Scientist: What is the target, and where does the binder sit?

Colleague: It is general stress protein 14 (GSP14). The site is one helix face and its neighboring loops, met by two helices of a 73-residue minibinder. All structures and binding outcomes here are predicted, not measured.

Scientist: The target sequence is MNVLIINGHSAMETSKANKAILEEVKRLLPEVEISELQALYPNYQFDIVAEQAKLVKADVIVWQFPLNWYSVPALLKKWIDDVFAFGFAYDTAYQLEGKKLLLSFTTGAPEEAYQKCPISNFFYPHRQTANFTKMEFLDPVVSYAMHYEPNVMPKEALLAVQQKAKEHAARLVAQINKIS

The starting binder, our first template, is SNEEELEELREQYERAAERLRELGEEYDELEEALEEDGGSEELEEAMAAVLRQIAAVYSLLQSLAARMWLAEN

Predicted starting complex, target first:
């Protein structure tokens, strides 16, 4: 089973959580392929053919990101817009058909902030993307209250975020292993 | 009352904050011991337990802060 993680975080130096999650995932799944969007495409100009080739080989596609304004970050959104192209992902061909889409994301705010608008409401656009491209949308893995601000927050906050990132990675890997 | 609920939440927050500080001190002691001992299994298990407690108490602090905000707004 081939797993591809799309790292949609555009500001890795300011998010300890996303970095810690992916470091632990690499430890738990050493054969995982990761498309590091910020490192590969800092100008938001994607090699569409190369990204599509990675997707074709994958059985499970993971979008890893922080929730930015209740959605994916701009870098990941632009990647989706460009890479999920006509004649590849939909219309005249469905080359993603039968693959699994798994969202793996963090929020800065605690879970209580989503009482009036449950977190699941923000899955719907991505579930519909999966439906339209004939992928299976899996239950997302979410971790709340993962914000850490260097030089403002105490070290115990960083230790907590790092431990929660390890636990998030374990849940993500467990979800992946259940597929097969 | 709303004021009584807020006072109880503040007291819980203060106790959890004190517990987090104590866990931070335990972390520091274990980190120093691991450097001296070269990483015994017993010390590593104790460190893993402290880190899980830090994460749990920090999550409780974030939850209490959010609940106090909601009670005021």

Take Y27H+S63A+L70F. Binder Tyr27 rests on target Leu159, Ser63 hydrogen-bonds to Glu112, and Leu70 grazes Glu112 and Gln115.

Colleague: This is a better predicted binder and becomes the template. His27 and Ala63 keep their partners, without the hydrogen bond, and Phe70 lies against Ala113 and Gln115. The binder's Gly24 backbone gains a hydrogen bond to Lys155. The ring may add buried surface, but no replacement earns the credit alone.

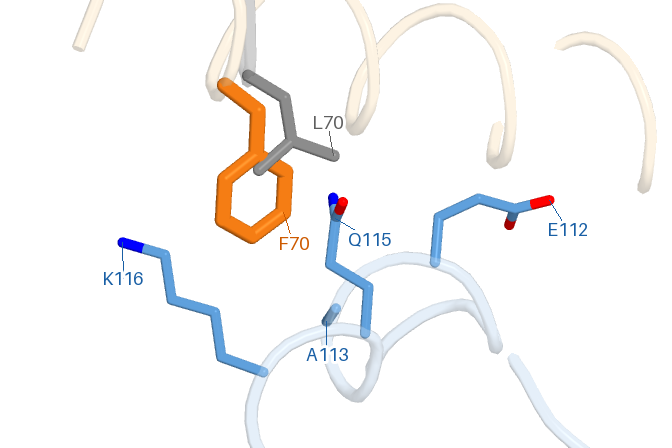
L70F beside Glu112, Ala113 and Gln115, with the old side chain gray, the new one orange and the target's residues blue. These views use one predicted model apiece and draw its polar contacts as dashes; some don't hold up in repeat predictions, and the text doesn't count them.

Scientist: What about S59D? Ser59, on the second helix, hydrogen-bonds to target Lys164.

Colleague: Predicted binding is improved, so Asp59 joins the template. It forms a salt bridge with Lys164, and pairing opposite charges probably beats a neutral hydroxyl.

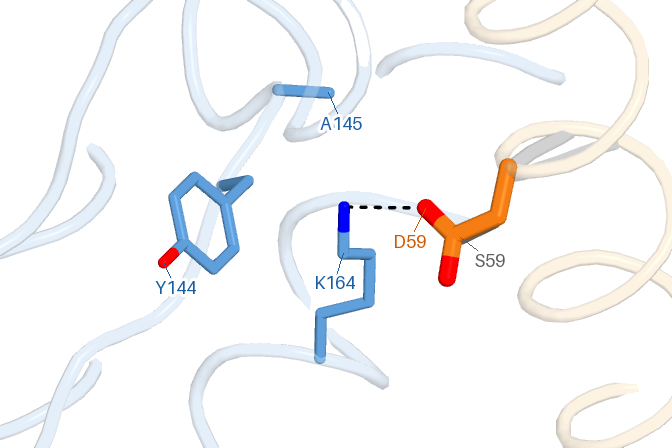
S59D near target Ala145 and Lys164.

Scientist: And G24A+L51W+D59F? Gly24 lies lightly against target Lys155 and Glu156, Leu51 contacts Leu159 and Gln163, and Asp59 pairs with Lys164.

Colleague: The calculation strongly disfavors it and finds no reliable binding arrangement. Phenylalanine cannot make the salt bridge, and the added bulk may crowd the interface.

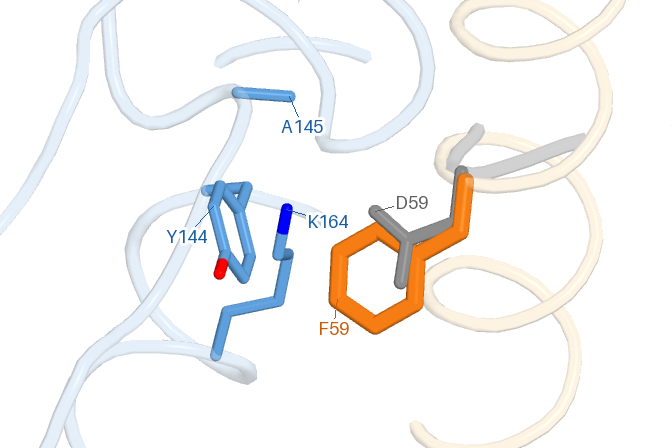
D59F overlaid on the template's pose, near target Ala145 and Lys164.

Scientist: In D28Y+A55E+R67Y, Asp28 and Arg67 start with salt bridges to target Lys155 and Glu112, while Ala55 touches Gln163.

Colleague: That variant is far less likely to bind, by the model, and its placement is uncertain. Removing two charge pairs could be costly, as could bringing glutamate near target Glu167.

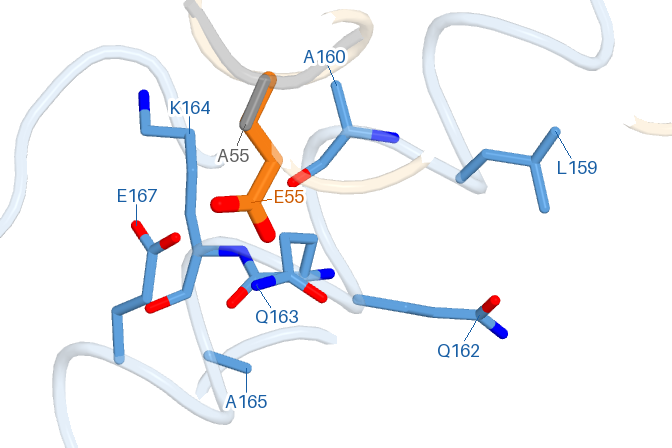
A55E overlaid on the template's pose, near target Gln163, Lys164 and Glu167.

Scientist: How does Y58F fare? Tyr58 covers target Ala157 and Ala160.

Colleague: Predicted binding is essentially unchanged, and the template stays. Phe58 keeps both contacts and adds Met153, suggesting the hydroxyl is dispensable.

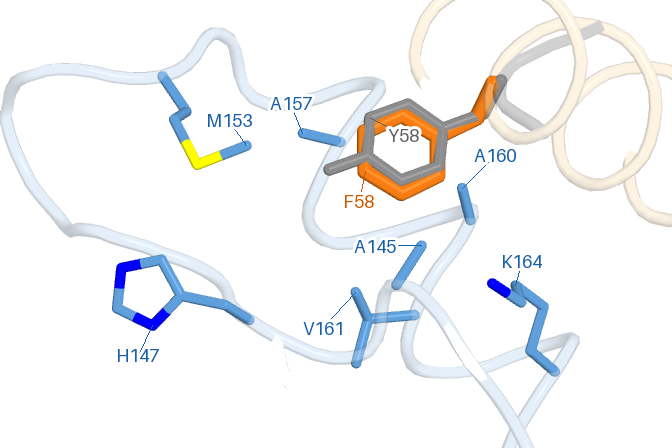
Y58F among target Met153, Ala157 and Ala160.

Scientist: What of A63Y, where Ala63 sits against target Glu112?

Colleague: It is computed to be very unfavorable. Tyr63 still touches Glu112, and binder Phe70 now does too, so the contacts don't explain the drop. Space may be tight there.

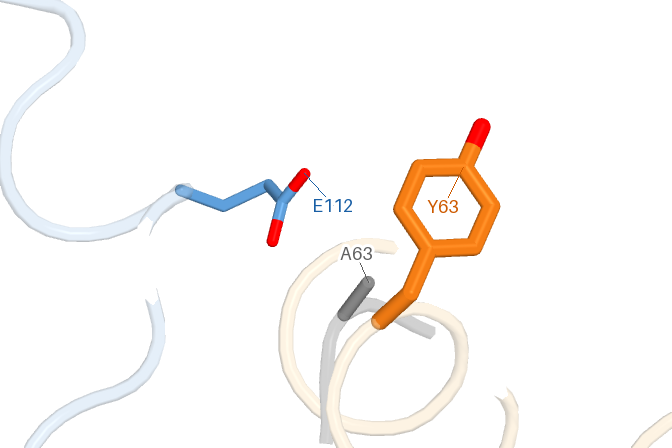
A63Y beside target Glu112.

Scientist: Consider L20F+Y58F. Leu20, on the first helix, meets target Glu156, and Tyr58 covers Ala157 and Ala160.

Colleague: The calculation favors this pair, and both enter the template. Phe20 spans Glu156 and Ala157, while Phe58 touches Ala145, Met153, Ala157, Ala160 and Val161. Since Y58F alone is neutral, the gain probably comes from Phe20 or from both rings covering this largely nonpolar patch together.

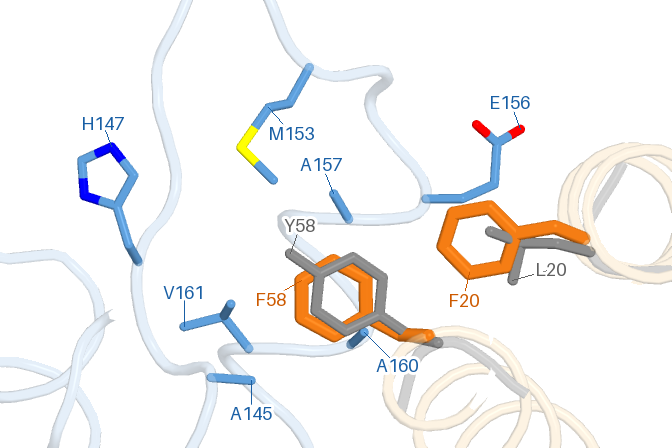
L20F+Y58F around target Met153, Glu156, Ala157 and Val161.

Scientist: And R52L+A55Q? Arg52 only brushes target Gln163 and Glu167, and Ala55 rests on Gln163.

Colleague: It is a much poorer predicted binder. Leu52 stays peripheral, and Gln55 reaches Gln163 and Lys164 and hydrogen-bonds to Glu167. Binder Phe20 gains Pro154, but Leu51 loses Gln163. The longer side chain may disturb the fit, or arginine's charge near Glu167 may be missed.

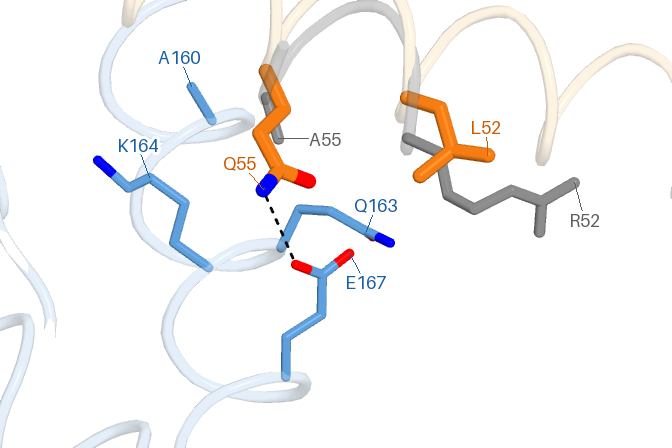
R52L+A55Q facing target Gln163, Lys164 and Glu167.

Scientist: What happens with L51V? Leu51 spans target Leu159 and Gln163.

Colleague: Predicted binding is reduced. Val51 keeps only Gln163, although binder Ile54 gains Glu156 and Ala55 gains Ala160. Valine is probably too short for the hydrophobic contact with Leu159.

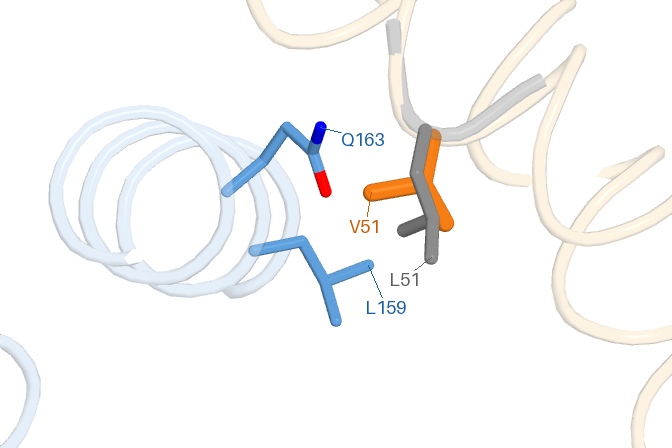
L51V beside target Leu159 and Gln163.

Scientist: Take D59I+Q62H+A63V. Asp59 pairs with target Lys164, Gln62 contacts Pro110 and Ala145, and Ala63 meets Glu112.

Colleague: By the model, binding becomes much less likely. Ile59 has no lasting contact, His62 keeps both partners, and Val63 only skims Glu112. Binder Ala66 gains Glu112, while Phe70 loses Ala113. The missing salt bridge is a plausible cause, though it isn't isolated.

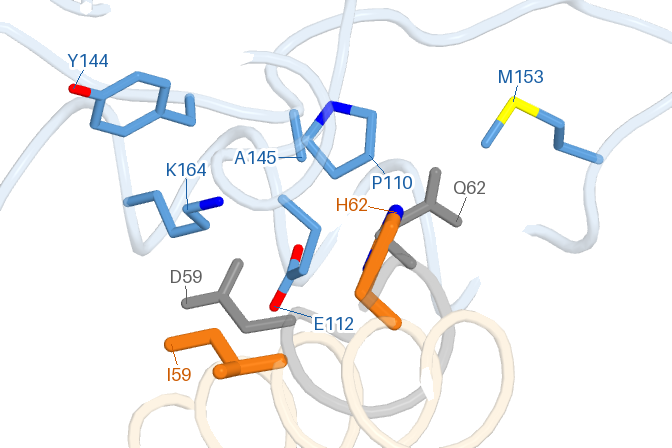
D59I and Q62H near target Pro110, Ala145 and Lys164.

Scientist: How about I54A+A55K+F70Y? Ile54 lies on target Leu159 and Ala160, Ala55 on Gln163, and Phe70 on Ala113 and Gln115.

Colleague: Predicted binding is sharply reduced. Lys55 touches Gln163 and Lys164 and forms a salt bridge with Glu167, but Ala54 and Tyr70 make only glancing contacts. An exposed charge pair probably cannot repay the lost hydrophobic packing.

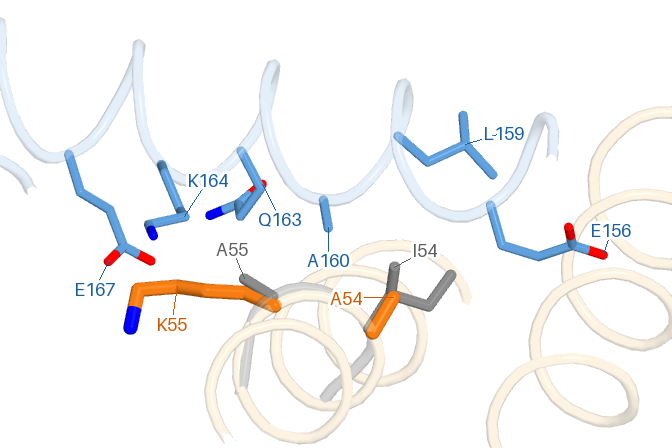
I54A+A55K near target Leu159, Ala160 and Glu167.

Scientist: And F20Y+A55T+F70Q? Phe20 covers target Glu156 and Ala157, Ala55 meets Gln163, and Phe70 meets Ala113 and Gln115.

Colleague: This variant is heavily disfavored by the calculation. Tyr20 keeps Glu156 and hydrogen-bonds to the Ala157 backbone, Thr55 shifts to Lys164, and Gln70 makes little contact. Binder Ile54 gains Glu156 and Phe58 gains Lys164. Branched threonine may unsettle the fit, but the contacts single out no cause.

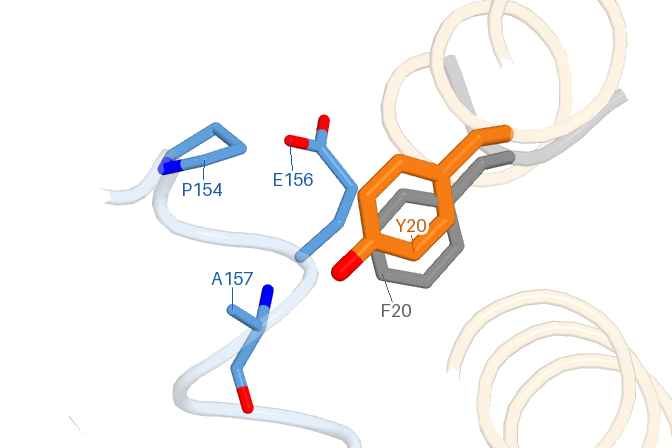
F20Y beside target Pro154, Glu156 and Ala157.

Scientist: What about A66I+F70N? Ala66 hardly reaches target Pro110 and Glu112, while Phe70 rests on Ala113 and Gln115.

Colleague: Predicted binding is about the same, so the template stands. Ile66 settles against Pro110 and Glu112, and Asn70 has no stable contact. The gain may offset the loss, or the ring may matter little.

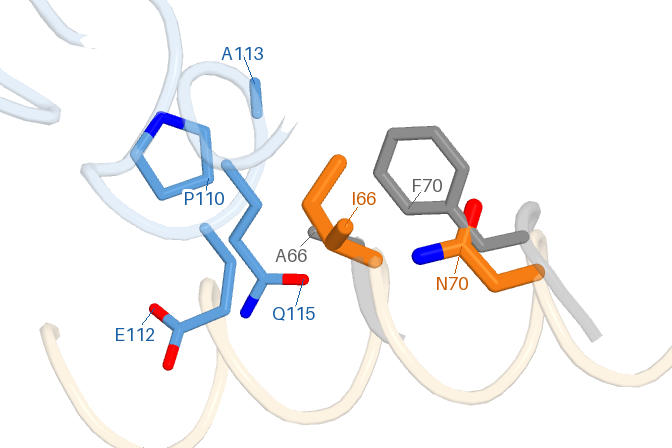
A66I+F70N near target Pro110, Glu112, Ala113 and Gln115.

Scientist: Consider F20K+I54M+A66K. Phe20 contacts target Glu156 and Ala157, Ile54 contacts Leu159 and Ala160, and Ala66 skirts Pro110 and Glu112.

Colleague: It is computed to be highly unfavorable, with no dependable bound structure. Flexible lysine and methionine may cover this surface less well than the ring and isoleucine.

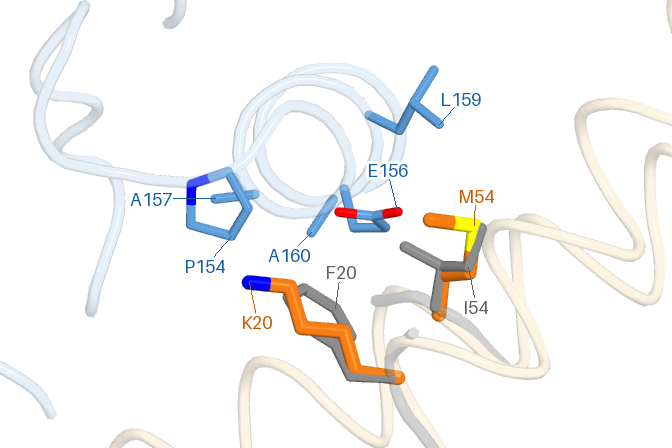
F20K and I54M overlaid on the template's pose, near target Glu156, Ala157 and Leu159.

Scientist: And R52N+F58R+F70A? Arg52 grazes target Gln163 and Glu167, Phe58 fills the patch around Ala157, and Phe70 touches Ala113 and Gln115.

Colleague: That is a far poorer predicted binder, and the model cannot place it with confidence. Burying arginine in a nonpolar patch is a likely problem, though the other replacements may contribute.

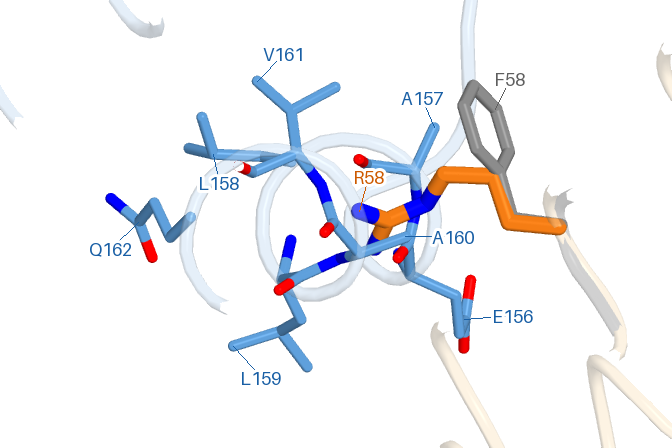
F58R overlaid on the template's pose, near target Ala157, Ala160 and Val161.

Scientist: Which design comes out best overall?

Colleague: The template carrying L20F+Y27H+Y58F+S59D+S63A+L70F, a far better predicted binder than the start, with a confidently modelled interface: SNEEELEELREQYERAAERFRELGEEHDELEEALEEDGGSEELEEAMAAVLRQIAAVFDLLQALAARMWFAEN

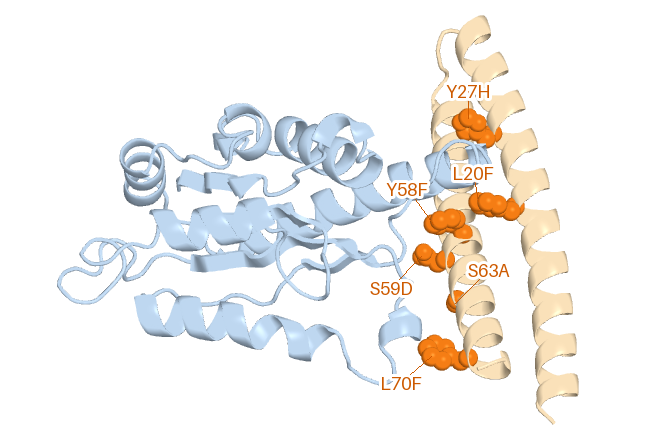
The whole final complex, with the target pale blue, the binder pale orange and side chains differing from the start as orange spheres.

Scientist: So what does this target want from a binder?

Colleague: The predictions favor a hydrophobic center: aromatic rings at binder positions 20 and 58 around target Ala157, with Leu51 and Ile54 against Leu159. They favor flanking acids, clearly Asp59 for Lys164 and, less certainly, Asp28 for Lys155. Position 63 does best small, and apparently so does 55, though its replacements never come alone. Phe70 seems negotiable, at least alongside Ile66. Avoid shortening Leu51, putting charge in the nonpolar center, or giving up close packing for an extra polar contact.